A minibinder for a Rhizobium pyridoxamine 5'-phosphate oxidase family protein

The target was a pyridoxamine 5'-phosphate oxidase family protein from an unclassified Rhizobium.

Target sequence: MSATFASIDKEDCLKLLDEIAFGNIVVRNDGPSNILPAFFVREGSKIFGLMLVASGDMQGAMDPDRWRLVANEIKGDQWYLVVISGPSQQFPVTEAFKGERAHAWRLLQERNPCWKGKKLDDVFSVSKKEVAVCFSMWLDEISGYRIESQLFQRLPDP

Starting binder: VRDPSKLPFKTLEELLADAERNPEDFNPRDLRVVRAYLDAGGDGPMSPEVMQAVVNLVASRLARQ

Computed backbone of the complex, before any changes:
């Protein structure tokens, strides 16, 4: 029997988000969606994060109305997926958004202790082909799934 | 009124069939990977490549709702 998607409730989705620090921003386009790596942390009803955007994808990534945050994790023998949407905002590298970027970076450092005491630019020395974009997203809509297939917990070791 | 953040189906076969109704909205590699997995029976082990393709299809589908 192939994999099935069993819904999980909102409380379990929020617990998963508090345990997962890395996921993807999915950007809706007129063609295939872009899927961008992102680090994130939840604070209350809001997600703060950094997404890594290829230089060729910057124009599409500049429209937060098209974003979803997707996180997945294997916990024991279960595979979980959480999808979030809500009003979203970029925090450009300008004086106007310095406070918001500092707040997001502080939360990310708390989640990732190996970054404590370091500057964002020192940790994410993004190549000229990629840019780190600071953002927030409200948790207006949350859906979660347990992906059920007994066979992923039984994969042979290489 | 259907919840726009929830999938309208429950199985991987249904996800792929739904995606293939508008394949231009999805990454062709993800479609090929999941299709190949299901053509092989869909009951074998999922490689990390298959798992990532499934995540990508779900995410792309929900971005359209």
């Amino acid at each position: 029997m192939s994999a099935t998607f069993a819904s999980i409730d909102k409380e379990d989705c929020l617990k998963l988000l508090d345990e997962i620090a890395f996921g993807n921003i999915v950007v809706r386009n007129d063609g295939p969606s872009n899927i961008l790596p992102a680090f994130f942390v939840r604070e209350g009803s809001k997600i703060f994060g950094l997404m890594l955007v290829a230089s060729g994808d910057m124009q599409g990534a500049m429209d937060p109305d098209r974003w979803r945050l997707v996180a997945n994790e294997i916990k024991g023998d279960q595979w979980y997926l959480v999808v979030i949407s809500g009003p979203s905002q970029q925090f450009p590298v300008t004086e106007a958004f310095k406070g918001e970027r500092a707040h997001a970076w502080r939360l990310l450092q708390e989640r990732n202790p190996c970054w404590k005491g370091k500057k964002l630019d020192d940790v994410f020395s993004v190549s000229k082909k990629e840019v780190a974009v600071c953002f927030s997203m409200w948790l207006d809509e949350i859906s979660g799934y347990r992906i059920e297939s007994q066979l992923f917990q039984r994969l042979p070791d290489p | 009124v259907r919840d726009p953040s929830k999938l309208p189906f429950k199985t991987l076969e249904e996800l792929l069939a739904d995606a293939e109704r508008n394949p231009e909205d999805f990454n062709p590699r993800d479609l090929r990977v999941v299709r190949a997995y299901l053509d092989a029976g869909g009951d074998g082990p999922m490689s990390p490549e298959v798992m990532q393709a499934v995540v990508n299809l779900v995410a792309s589908r929900l971005a359209r709702q």

All structures and outcomes here were computed rather than measured, so every effect on binding is a prediction.

The first trial made the mutation E24R in a binder loop, where Glu24 grazed the target's Gly31 and Pro32. The predicted verdict was a binder about equivalent to the starting design, which remained the baseline. Arg24 grazed the same residues, although binder Gln65 lost its backbone hydrogen bond to target Arg68. Position 24 was probably too peripheral for its charge to matter.

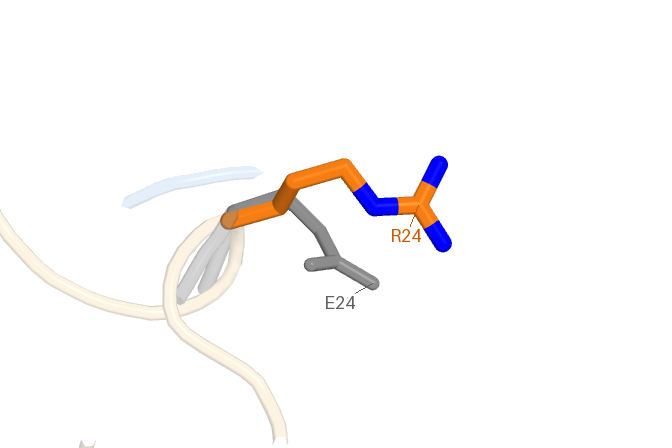
E24R, with no target residue near enough to draw; close-ups show the old side chain in gray, the new one in orange and target residues in blue. In every panel, a dashed line is a polar contact in that particular model; the text goes by what most predictions agree on, which may be fewer bonds.

In F26M+L62F+R64H, the binder's loop residue Phe26 had brushed target Pro32. On binder helix 3, Leu62 had rested on target Val83, while Arg64 lay against target Arg28 and hydrogen-bonded to the backbone of Asn29 and Gly31. The variant was expected to bind less avidly than the baseline. Met26 stayed marginal and Phe62 added target Ser143 and Tyr145, but His64 kept only Arg28. Binder Ser5 and Leu7 lost their backbone hydrogen bonds to Ser143 and Tyr145, so added packing may have come at the expense of polar contacts.

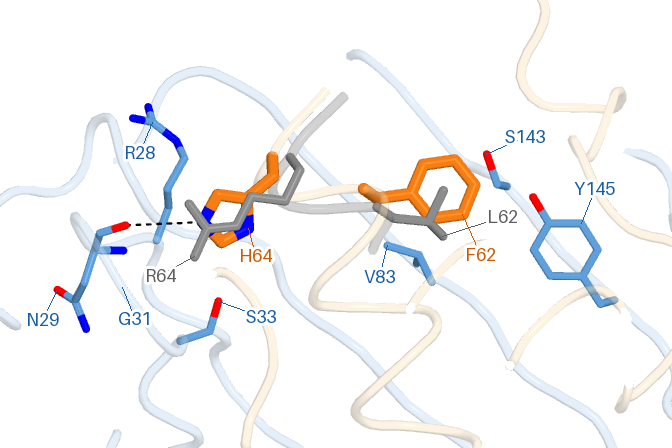
R64H and L62F with target Arg28, Asn29, Gly31, Val83, Ser143 and Tyr145.

E24Q+D25R+A63K altered the binder's Glu24 and Asp25, which skirted the target loop around Gly31, and Ala63, whose backbone hydrogen-bonded to target Arg28. In brief, the prediction was far worse. The binder could not be placed reliably, leaving no contacts to explain the result.

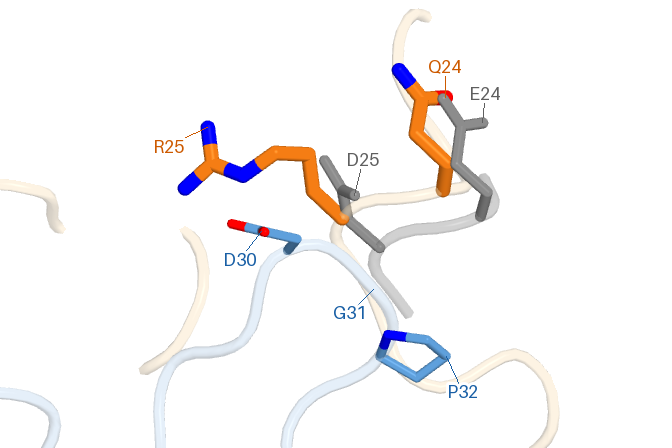
D25R and E24Q with target Asp30, Gly31 and Pro32.

L12N+G44A+L62F combined the Leu62 substitution with changes at binder Leu12, a helix 1 residue paired backbone to backbone with target Ala3, and Gly44, which lightly touched target Leu151. The computed verdict was a severely impaired binder. No dependable complex emerged, and the blame could not be assigned to one mutation.

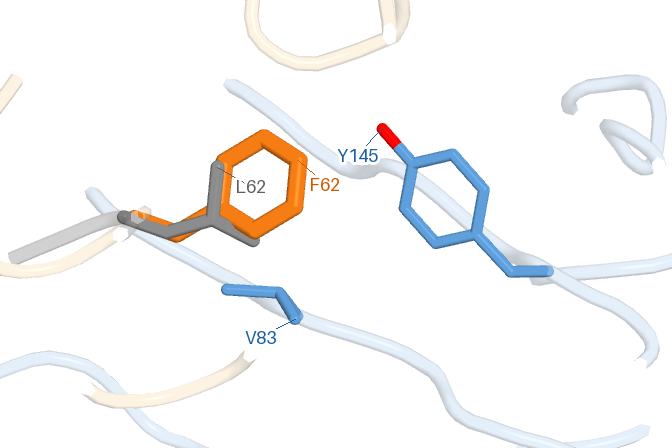
L62F with target Val83 and Tyr145.

T11W+L62E+R64D enlarged binder Thr11, at the fringe of target residues Ala3 to Phe5, and put acids where the binder had packed against target Val83 and Arg28. This variant was predicted to bind far less avidly than the baseline. Its binding geometry was unresolved, though a carboxylate facing the nonpolar Val83 was one plausible liability.

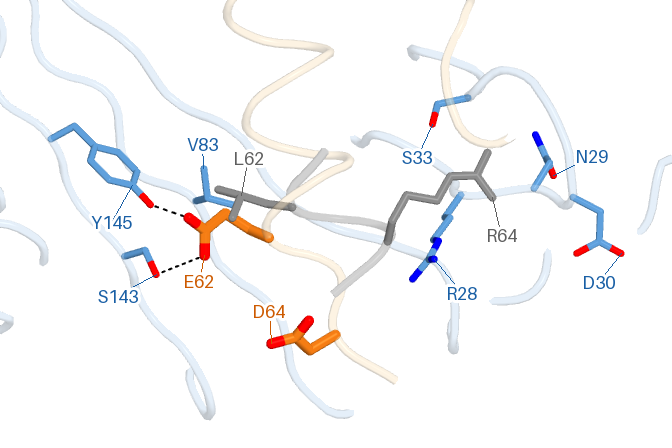
L62E and R64D with target Arg28, Asn29, Asp30, Val83 and Tyr145.

A63V added bulk on helix 3, where binder Ala63 had engaged target Arg28 through a backbone hydrogen bond. In a word, the prediction was better, and A63V entered the baseline. In place of that bond, Val63 packed against the target's Val26, Arg28, Trp67 and Arg68. The branched side chain probably filled space that alanine left empty. Arginines can help line such a site because their stems are hydrocarbon.

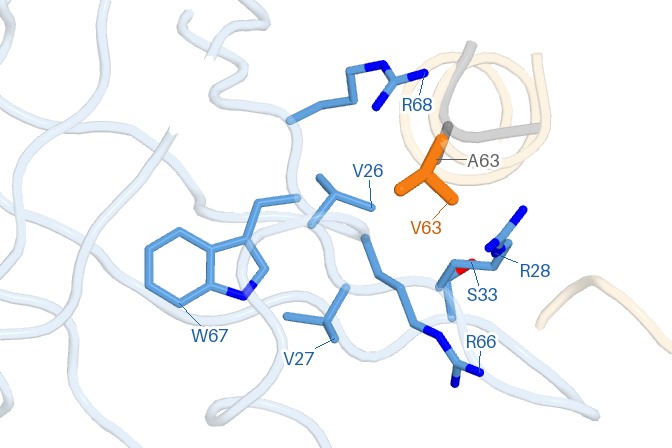
A63V with target Val26, Arg28, Trp67 and Arg68.

R64Y replaced the neighboring binder arginine, which lay on target Arg28 and bonded to the backbone of Asn29 and Gly31. The modeled verdict was an impaired binder. Tyr64 reproduced these contacts, while binder Ser5 lost its backbone hydrogen bond to target Ser143. The local contacts did not explain the decline, but arginine's positive charge may have been useful near target Asp30.

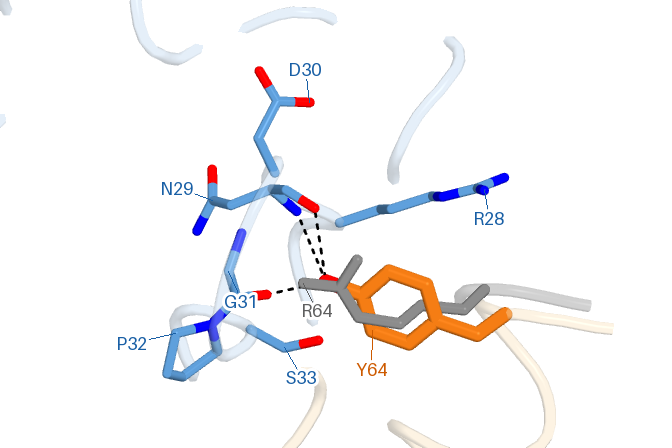
R64Y with the target loop from Arg28 to Ser33.

V55Y changed a helix 3 valine that sat against the target's Asn72, Trp79 and Leu81. The variant was expected to bind more avidly than the baseline, and the mutation was kept alongside A63V. Tyr55 left Trp79 but spread across target Asn24, Val70, Ala71, Asn72 and Leu81, hydrogen-bonding to Asn24 and the backbone of Val70. Tyrosine probably suited these strands because its ring covered nonpolar surface while its hydroxyl reached polar partners.

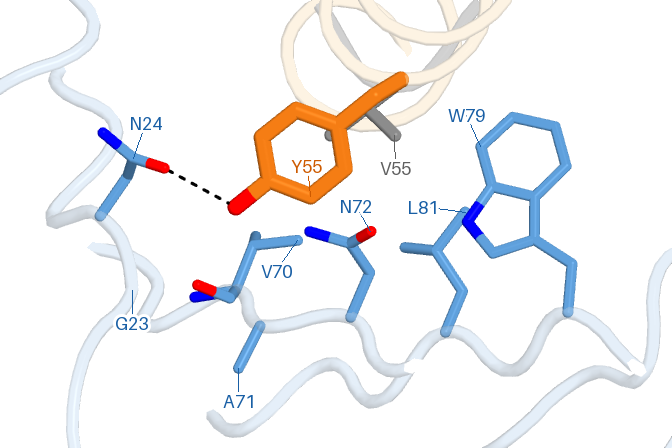
V55Y with target Asn24, Val70, Ala71, Asn72, Trp79 and Leu81.

F9Y+T11Q+D43M fell in binder loops. Phe9 had packed against target Phe5, whereas Thr11 and Asp43 only skimmed the target's N-terminal segment and Leu151, respectively. Put briefly, the computed result was far worse. With no trustworthy placement of the binder, the cause remained unknown.

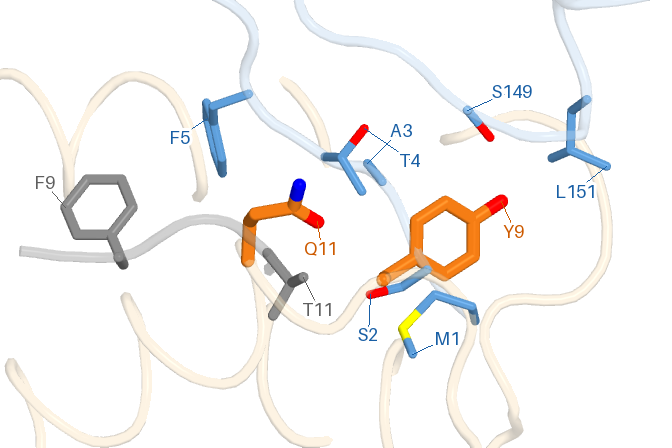
F9Y and T11Q, laid onto the earlier design's pose, with target Ala3, Thr4, Phe5 and Leu151.

V1L modified the binder's first residue, which had no stable contact with the target. The predicted verdict was a roughly equivalent binder, and the baseline stood. Leu1 brushed target Lys10 and Ile142, and binder Asp43 met target Met1. Such contacts at chain ends were probably too loose to add much.

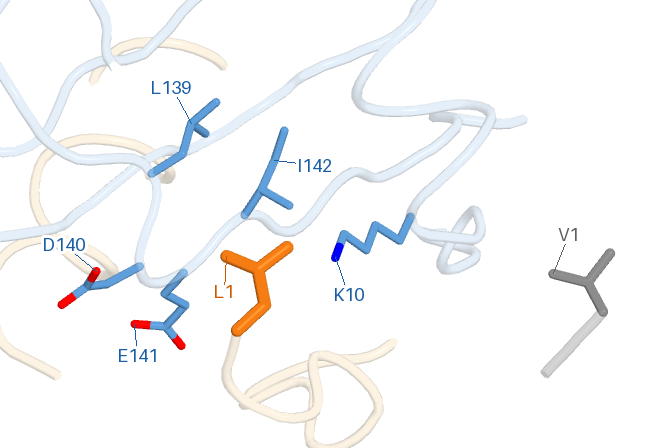
V1L, with the old binder laid onto the new pose, near target Lys10, Glu141 and Ile142.

F9Y+V63I+R64A changed binder Phe9, on target Phe5; binder Val63, on target Val26, Arg28 and Arg68; and binder Arg64, which held the target loop from Arg28 to Gly31. Binding was predicted to be much less avid than the baseline's. Ile63 occupied the valine's site and also touched target Trp67, but Tyr9 scarcely reached Phe5 and Ala64 made no lasting contact. Losing the arginine's grip was a likely contributor, though this trial did not isolate it.

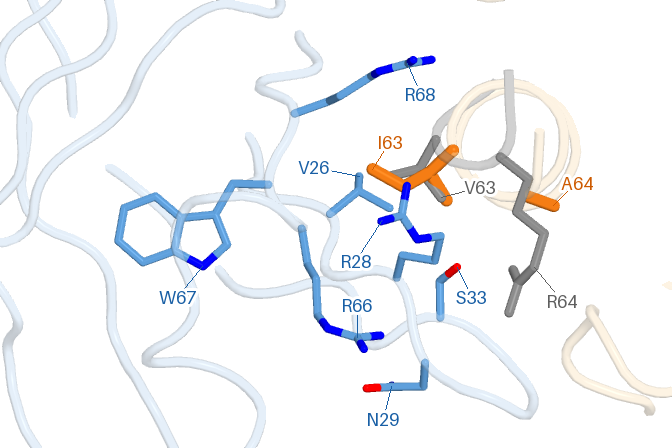
V63I and R64A with target Val26, Arg28, Asn29, Trp67 and Arg68.

R64S changed only that binder arginine, with its packing against target Arg28 and its bonds to the loop backbone. In a word, the prediction was worse. Ser64 kept just a glancing contact with Arg28, and binder Gln65 lost its backbone hydrogen bond to target Arg68. Serine was presumably too short. Taken with the tyrosine result, this suggested that both reach and a charged guanidinium group mattered here.

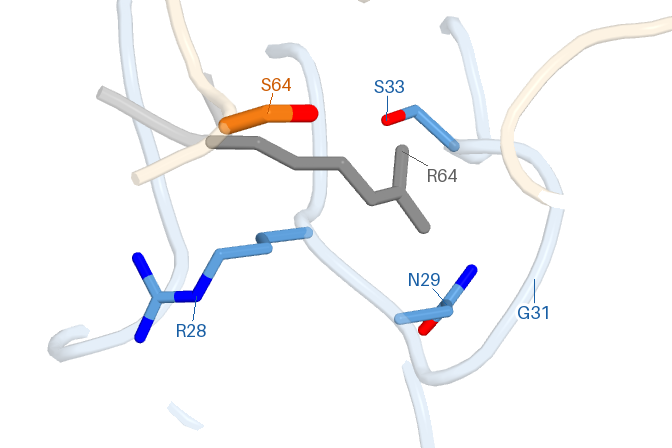
R64S with target Arg28, Asn29, Gly31 and Ser33.

V1T+F9Y+K10N involved the binder's unengaged Val1, its Phe9 on target Phe5, and its Lys10, whose backbone paired with that of Phe5. The computed verdict was an improved binder, and all three mutations joined the baseline. Neither Thr1 nor Tyr9 held a steady target contact, and Asn10 preserved the backbone pairing. Binder Pro4 gained a backbone hydrogen bond to target Arg68, and binder Asp3 settled against target Glu141 despite their like charges. The binder's N-terminal loop may have seated better as a whole, but no single mutation could be credited.

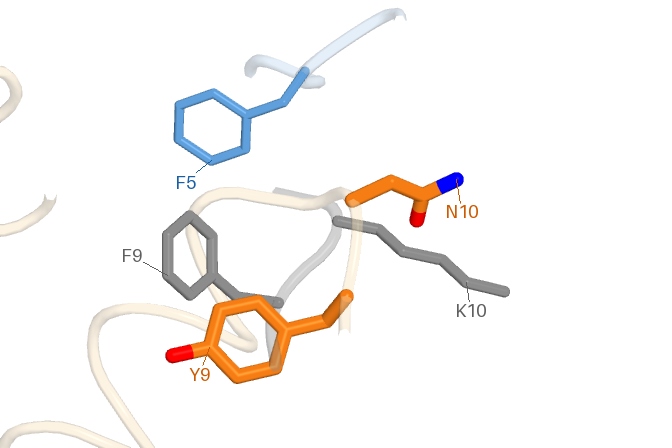
K10N and F9Y with target Phe5.

In L7Y+E13N+N27F, binder Leu7 had packed against target Phe5 and Tyr145, with a backbone hydrogen bond to the latter. Binder Glu13 had bonded to target Ser2, and binder Asn27 had grazed target Pro32. In short, the modeled outcome was far worse. Asn13 kept its bond and Phe27 rested on Pro32, but Tyr7 disengaged, and the recently gained Asp3 and Pro4 contacts disappeared. The larger ring may have fitted poorly in leucine's place and unseated the loop.

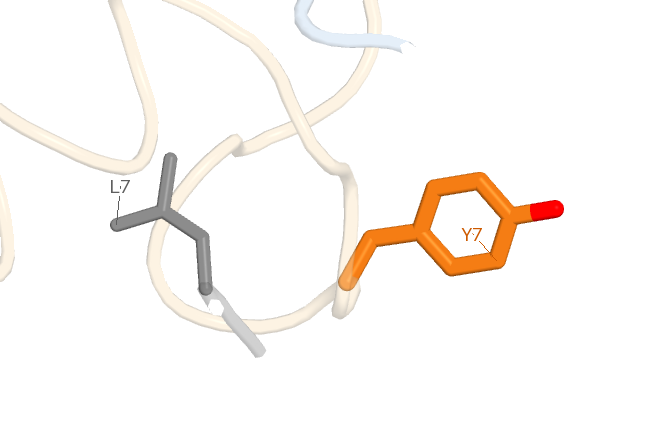
L7Y, with the old binder laid onto the new pose and no target residue near enough to draw.

L12E introduced an acid into helix 1, where binder Leu12 both packed against target Ala3 and paired with its backbone. The predicted verdict was a greatly impaired binder. Glu12 touched target Ser2 and Ala3, but a side-chain hydrogen bond to the Ala3 backbone replaced the pairing, and the binder's Asp3 and Pro4 contacts were again lost. The cost of partly burying a charge was a plausible cause.

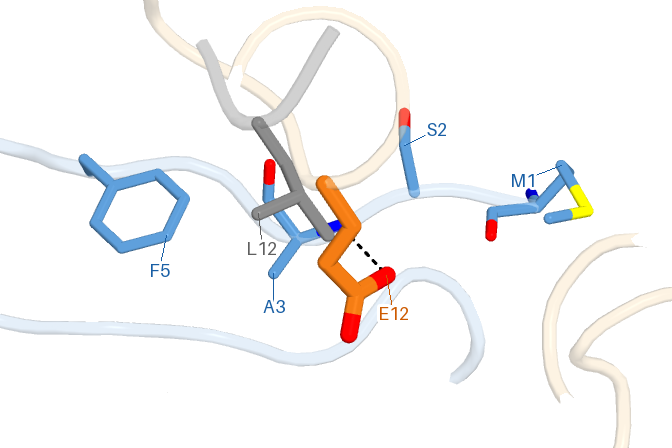
L12E with target Met1, Ser2, Ala3 and Phe5.

L12Q replaced the same leucine, beside target Ala3, with a neutral amide. The variant was expected to bind far less avidly than the baseline. Gln12 retained the backbone pairing and packed against target Ala3 and Phe5, yet the binder's Asp3 and Pro4 contacts vanished. Charge alone therefore seemed insufficient to explain the sensitivity of this position, which probably needed a nonpolar side chain.

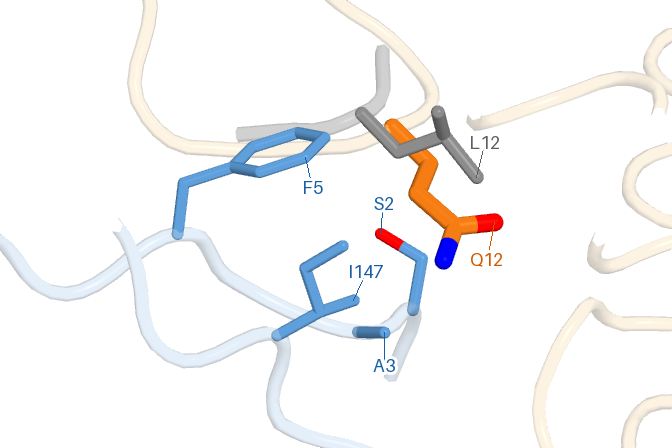
L12Q with target Ser2, Ala3, Phe5 and Ile147.

L12Y put an aromatic ring where binder Leu12 met target Ala3. Summed up, the prediction was far worse. Tyr12 reached target Ala3, Phe5 and Ile147 but gave up the backbone pairing, and binder Val54 lost contact with Phe5. Together, the substitutions suggested that leucine's shape mattered as well as its nonpolar character, and that touching more residues did not ensure a better fit.

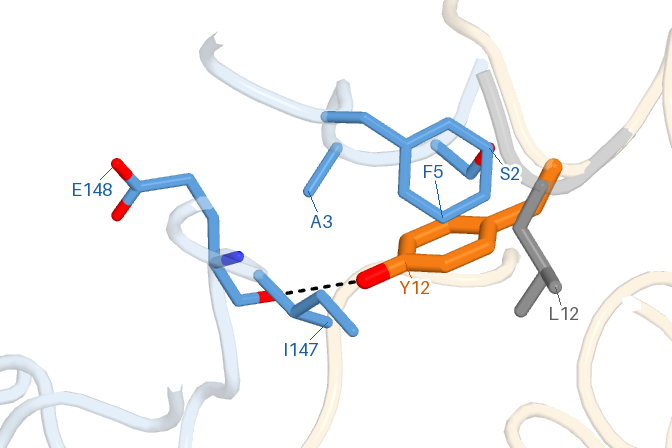
L12Y with target Ala3, Phe5, Ile147 and Glu148.

L15I+G42V+V58Y altered binder Leu15, on target Phe5; binder Gly42, paired with the backbone of target Ala3; and binder Val58, on target Phe5 and Leu81. The computed verdict was a severely impaired binder. No reliable arrangement of the complex was found, so crowding around Phe5 and the loss of glycine's flexibility remained conjectures.

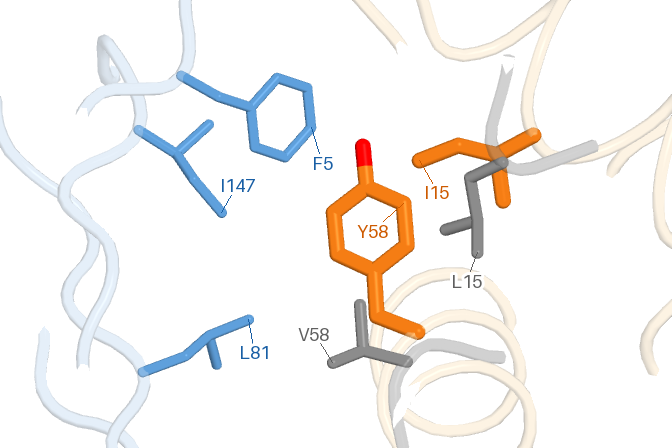
V58Y and L15I with target Phe5, Leu81 and Ile147.

The best design overall carried V1T+F9Y+K10N+V55Y+A63V. It was predicted to be a far better binder than the starting design, and its interface was modeled with confidence.

Final binder: TRDPSKLPYNTLEELLADAERNPEDFNPRDLRVVRAYLDAGGDGPMSPEVMQAVYNLVASRLVRQ

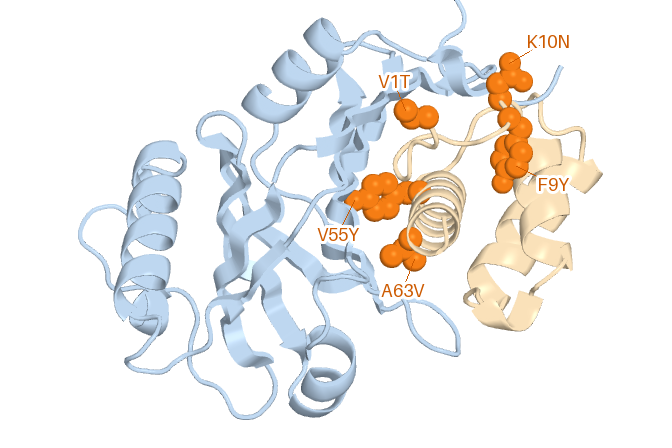
The whole final complex, with the target in pale blue, the binder in pale orange and the side chains that differ from the start as orange spheres.

The predictions favored a binder that laid helix 3 across the target's strands. The clearest gains came from tyrosine at binder position 55, offering packing and hydrogen bonds around target Asn24 and Val70, and valine at 63, filling the site by target Val26 and Arg68. Arginine was preferred at 64, against the target loop from Arg28 to Gly31. The binder's nonpolar Met51, Val54, Val58, Ala59 and Leu62 completed this face over target Trp79, Leu81, Val70 and Val83, although none was varied alone.

The predictions also favored preserving the hold on the target's N-terminal segment, with leucine at binder position 12, probably leucine at 7, and backbone pairing to target Ala3 and Phe5. Thr1, Tyr9 and Asn10 in the binder were supported only as a set. The changes to avoid were charged, polar or aromatic replacements for Leu12, removal of Arg64 and, less certainly, acids or bulky rings at the nonpolar positions tested in combination, namely 7, 58 and 62.